The target, a DUF2384 domain-containing protein from Pseudomonadota (possibly one domain of it): MPDSEHARAKETLLSKLGQMIEDGCGVRDDSELAGWLDTWLAEPLPELNGATPAQLLLAEGGQQQVEGLLERMRGGLPG

The starting binder, a 113-residue nanobody: QVQLQESGGGLVQAGGSLRLSCAASGNSLYLLVLGWYRQAPGKEREFVAAITRSGSTNYADSVKGRFTISRDNAKNTVYLQMNSLKPEDTAVYYCASLLSGYWGQGTQVTVSS

The site comprised a target loop, C25 to D29, helical residues including I21, E32, W36, W40 and M73, and a further loop bearing L77 and P78. At the start, the binder's CDR1 lay mainly against the helices, its CDR2 followed the first loop, and its CDR3 met target I21, C25 and W36, among others.

Numbering is sequential along each chain and follows no antibody scheme. All structures were modeled, and each verdict on binding is a prediction from those models, not a measurement. Each mutant was made from, and compared with, the best design so far, called the reference. Substitutions are always in the binder.

## Mutant 1: V33F

V33F, in CDR1, scored about level with the starting design. Valine had rested against target I21, whereas phenylalanine reached target E32 and L33. Binder T52 gained a hydrogen bond to target E32, while binder Y30 lost target M73. The larger side chain seems to have traded contacts without net benefit, and it was not kept.

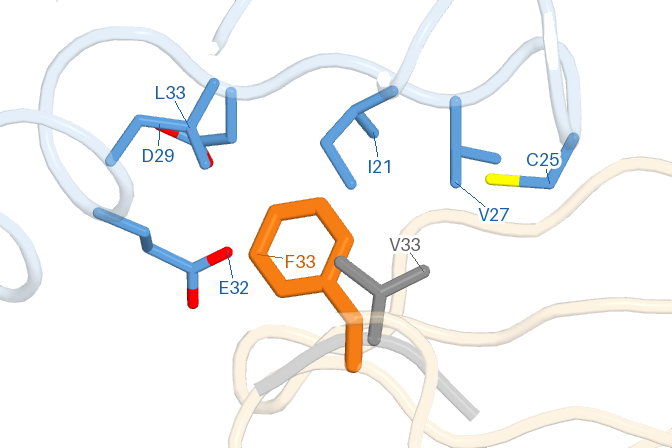
V33F, with the old side chain in gray, the new one in orange, and target residues including I21, E32 and L33 in blue. The close-ups each come from a single predicted structure, whose polar contacts are dashed; the text follows the consensus of the predictions, so the two can differ.

## Mutant 2: S56K

S56K, in CDR2, was predicted to be helpful. Serine had only grazed target V27, but lysine lay against target D29 and formed a salt bridge with it. Nearby, binder T52 gained contact with target R28, and binder R53 a backbone hydrogen bond to target E32. A long, positive side chain plausibly suited this acidic spot. This mutant became the reference.

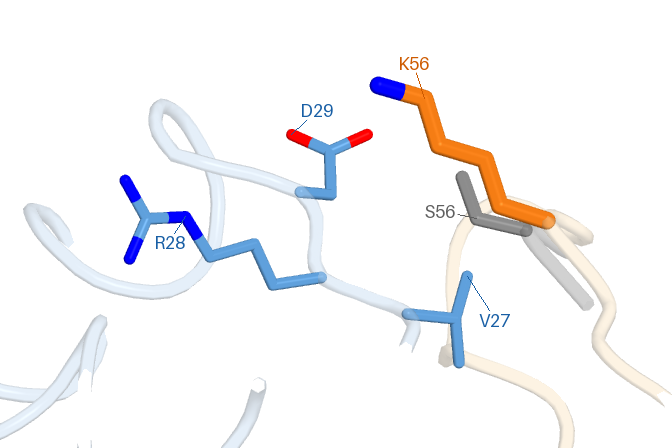
S56K beside target V27, R28 and D29.

## Mutant 3: K56S/N58K

The CDR2 pair K56S/N58K came out far behind in the prediction. It removed the lysine that paired with target D29 and the asparagine that hydrogen-bonded to the backbone of target C25. The mutant could not be placed reliably on the target, so its contacts are unknown. Since the starting design had docked with S56, N58K was the likelier cause of that uncertainty.

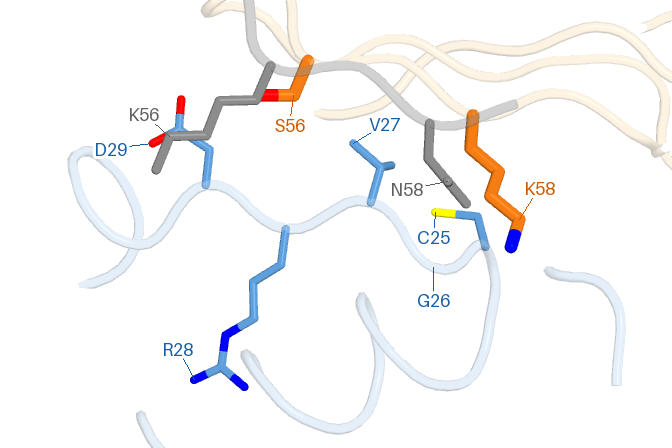
K56S/N58K with the target loop from C25 to D29.

## Mutant 4: T52S/R53G

The calculation favored T52S/R53G, which shortened two adjacent CDR2 residues. Serine kept threonine's contact with target V27 but not with R28. Glycine preserved the backbone hydrogen bond to target E32, which needs no binder side chain. Binder A50 and K56 settled against target V27 as N58 left it, and binder Y30 exchanged target M73 for W36. Less bulk may have let CDR2 seat better, though neither substitution was tested alone. Both were carried forward.

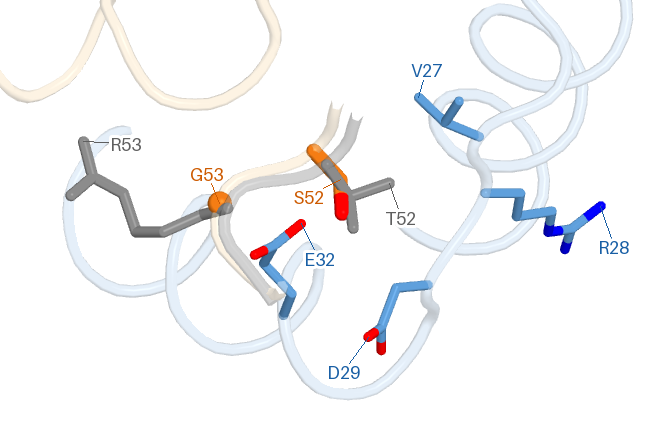
T52S/R53G near target V27, R28, D29 and E32.

## Mutant 5: N58L/L98Y

N58L/L98Y, spanning CDR2 and CDR3, scored far below the reference. Leucine at 58 touched target G26 and V27 but could not replace asparagine's hydrogen bond to the C25 backbone. Tyrosine at 98 met target C25 and L77, as leucine had. Binder A50 and S52 both lost target V27. The disturbance in CDR2 offers an explanation, but the tyrosine may have contributed.

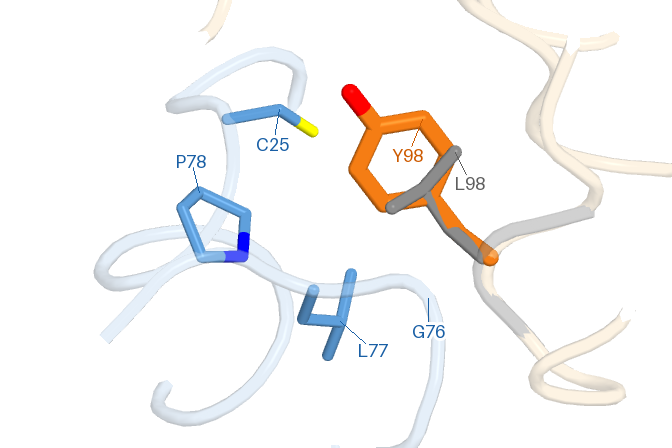
The L98Y substitution among target C25, G76, L77 and P78.

## Mutant 6: N58T

N58T was predicted to be harmful. Threonine lay against target G26 and V27, but the hydrogen bond to the target C25 backbone disappeared, and binder S52 lost target V27. Threonine is polar too, so the result suggests that asparagine's reach and amide geometry mattered more than polarity alone.

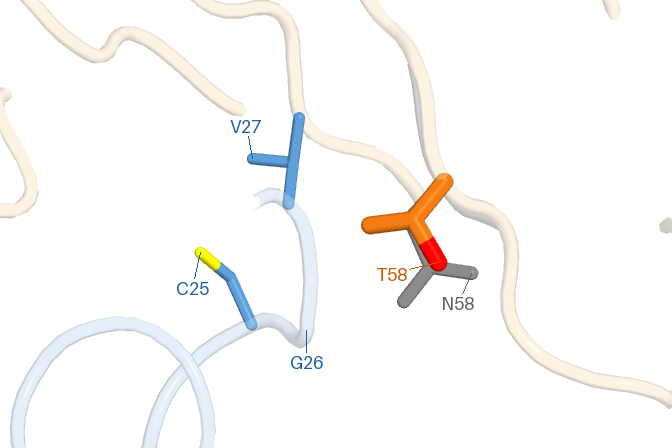
N58T next to target C25, G26 and V27.

## Mutant 7: Y30Q

Y30Q, in CDR1, was disfavored by the calculation. Tyrosine had leaned on target W36 and W40, whereas glutamine found no lasting partner. The hydrogen bond from binder N27 to target E43 also went, as did the contact of binder W103 with target L77. An aromatic ring probably covered the tryptophans better than a flexible, polar side chain could.

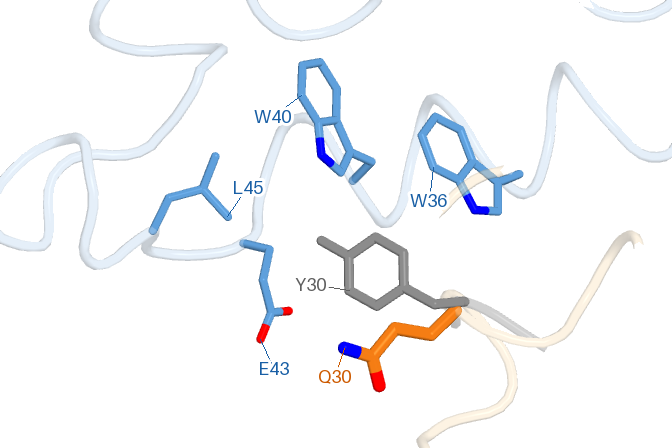
Y30Q with target W36, W40, E43 and L45.

## Mutant 8: T57V

T57V, in CDR2, was predicted to be harmless but brought no gain, so the reference stood. Both residues merely brushed target V27. Exchanging a hydroxyl for a methyl group preserves shape, and apparently mattered little at the edge of the interface.

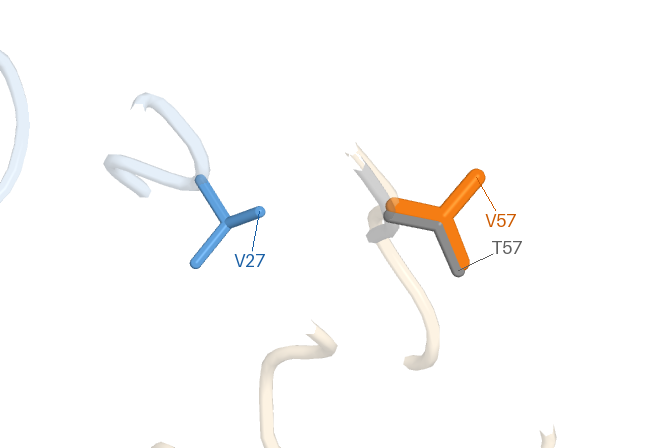
T57V and target V27.

## Mutant 9: L32Y

With L32Y in CDR1, the design came out behind in the prediction. Tyrosine contacted target E32 and W36 just as leucine had, and the only loss was between binder W103 and target L77. The ring may have fitted less comfortably, but the contacts do not clearly explain the result.

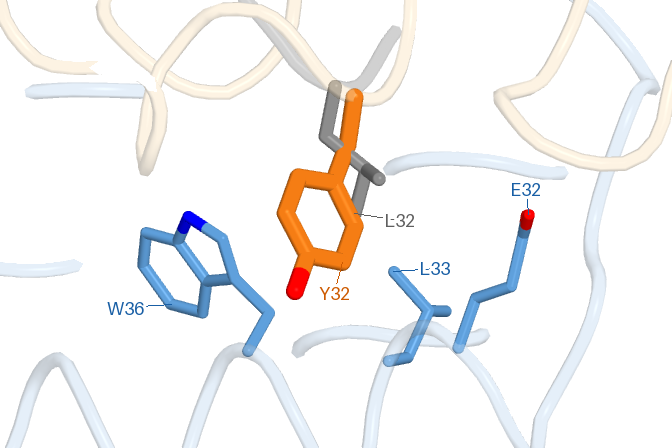
L32Y beside target E32, L33 and W36.

## Mutant 10: S54K

S54K, in CDR2, left the prediction essentially unchanged. Serine's hydrogen bond to target D29 gave way to one with target S31. Lysine also lay along target E32 and kept the backbone hydrogen bond to it. Despite the acidic neighbors, no salt bridge appeared, and the exchange seems to have been even. Serine stayed.

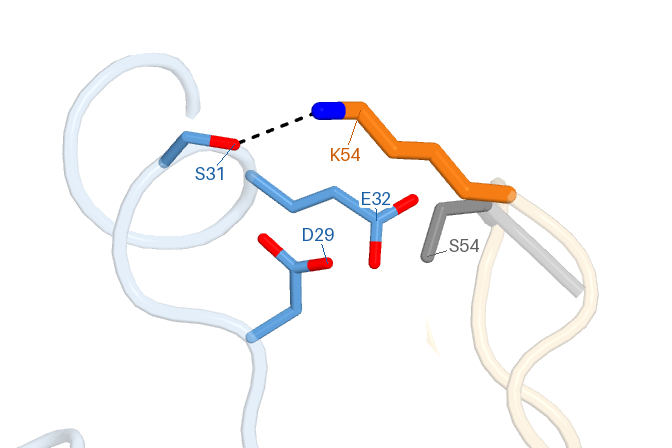
S54K near target D29, S31 and E32.

## Mutant 11: K56W

The calculation strongly disfavored K56W. In the current reference, lysine lay against target V27 and hydrogen-bonded to the backbone of target R28, rather than pairing with D29. With tryptophan, no dependable model of the complex emerged. A rigid, bulky ring presumably could not follow the loop as lysine's slender chain had.

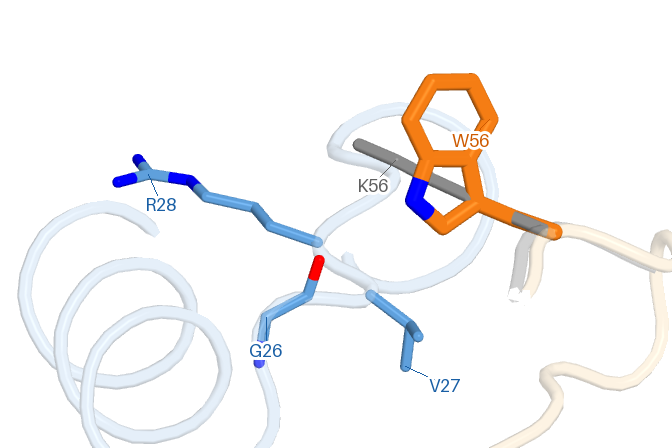
K56W laid onto the earlier design's pose, with target G26, V27 and R28.

## Mutant 12: V33I

V33I, in CDR1, scored above the reference. Valine by now made only glancing contact with target C25 and V27, while isoleucine packed against target I21 and V27. The gain came despite a lost hydrogen bond from binder Y37 to the backbone of target G24. One extra carbon probably filled a hydrophobic gap, whereas phenylalanine, in an earlier background, had reached elsewhere. V33I joined the reference.

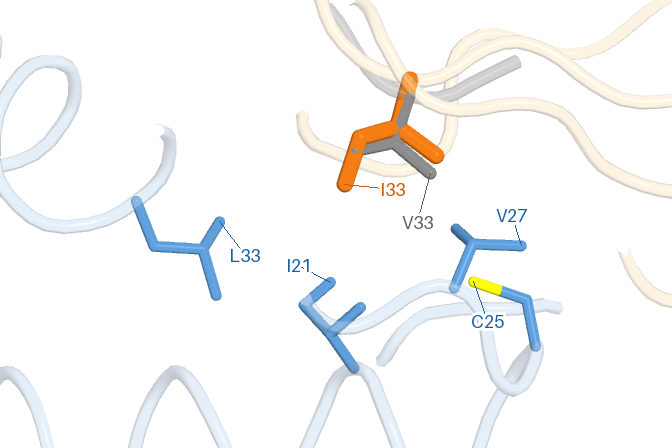
V33I among target I21, C25, V27 and L33.

## Mutant 13: G53P

G53P, in CDR2, was predicted to be very harmful. Proline touched target E32 but, lacking an amide hydrogen, did not keep glycine's backbone hydrogen bond to it. Binder Y30 lost target W36 and W40, and binder L32 lost target E32. New CDR3 contacts with target L17 and L77 did not compensate. The constrained backbone may have shifted the binder enough to loosen CDR1.

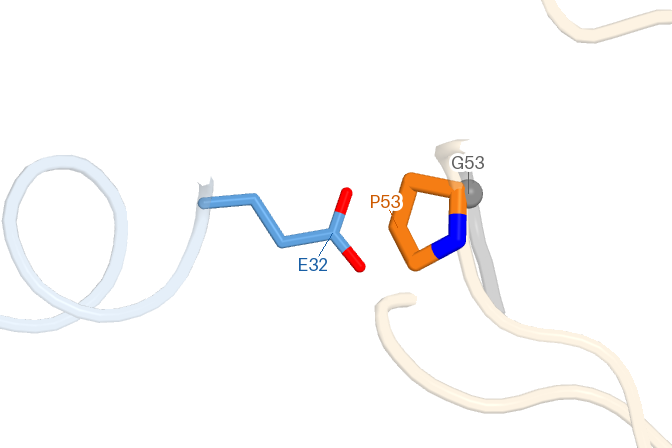
G53P beside target E32.

## Mutant 14: L32N

L32N scored below the reference. Leucine had packed against target E32 and W36, which asparagine scarcely reached. Binder Y37 regained its hydrogen bond to the target G24 backbone, but that did not offset the loss. Together with L32Y, this suggests that the position suited a medium-sized aliphatic side chain.

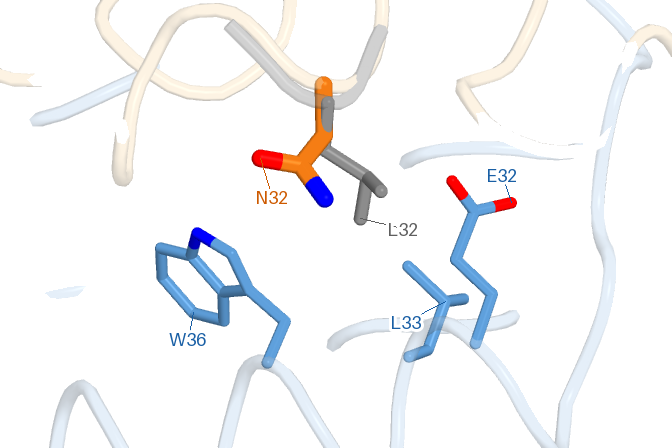
L32N with target E32, L33 and W36.

## Mutant 15: A50F

A50F, in CDR2, fell far behind in the prediction. Alanine had touched target C25 and V27, but phenylalanine kept only C25. Binder I33 and K56 also lost target V27, although binder L98 gained target I21. The ring probably acted as a wedge, holding the target loop away from its other partners.

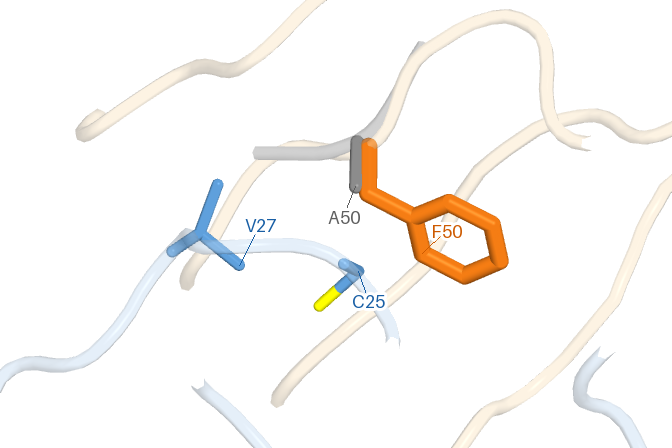
A50F next to target C25 and V27.

## Mutant 16: G53P/L99M

G53P/L99M was heavily disfavored by the calculation. Proline again gave up the backbone hydrogen bond to target E32, with the same CDR1 losses as before. In CDR3, methionine kept leucine's contact with target I21, exchanged target W36 and M73 for L17, and made a main-chain hydrogen bond with target R74. G53P alone had already scored far below the reference, so the effect of L99M remained unclear.

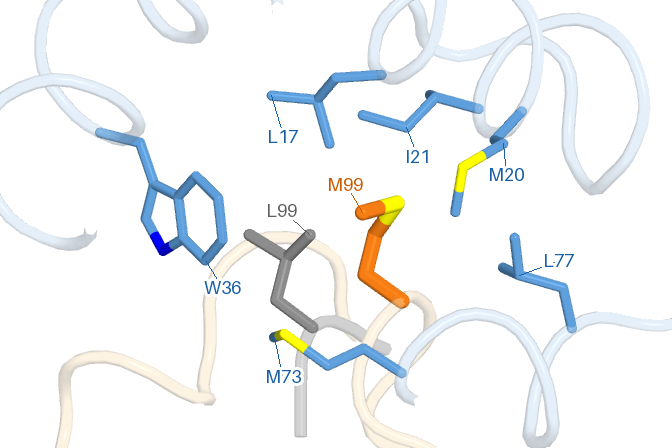
The L99M substitution among target L17, I21, W36 and M73.

## The final design and what the target favors

The best design was mutant 12, which carried V33I/T52S/R53G/S56K: QVQLQESGGGLVQAGGSLRLSCAASGNSLYLLILGWYRQAPGKEREFVAAISGSGKTNYADSVKGRFTISRDNAKNTVYLQMNSLKPEDTAVYYCASLLSGYWGQGTQVTVSS

It came out far ahead of the start in the prediction, and its interface was modeled with moderate confidence.

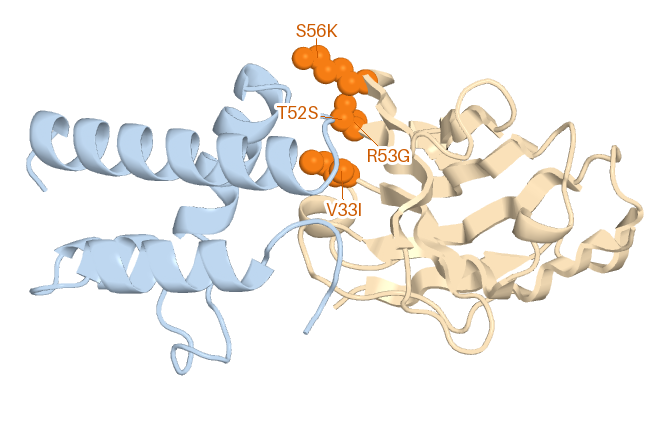
The final complex, with the target in pale blue, the binder in pale orange, and side chains that differ from the start as orange spheres.

Along the target's C25 to D29 loop, the predictions favored a close fit and hydrogen bonds to the backbone. That meant a small residue at binder position 50, lysine at 56, asparagine at 58, and the compact pair S52 and G53. Binder positions 54 and 57 each tolerated the one substitution tried.

On the hydrophobic surface, they favored an aromatic ring at binder position 30 against target W36 and W40, leucine at 32 against target E32 and W36, and isoleucine at 33 between target I21 and V27. Binder L29, F47, L98, L99 and W103 also supplied modeled packing, though none was changed alone.

The predictions argued against bulky rings at binder positions 32, 50 and 56, proline at 53, polar amides at 30 and 32, and replacements at 58 that give up the hydrogen bond to the target backbone.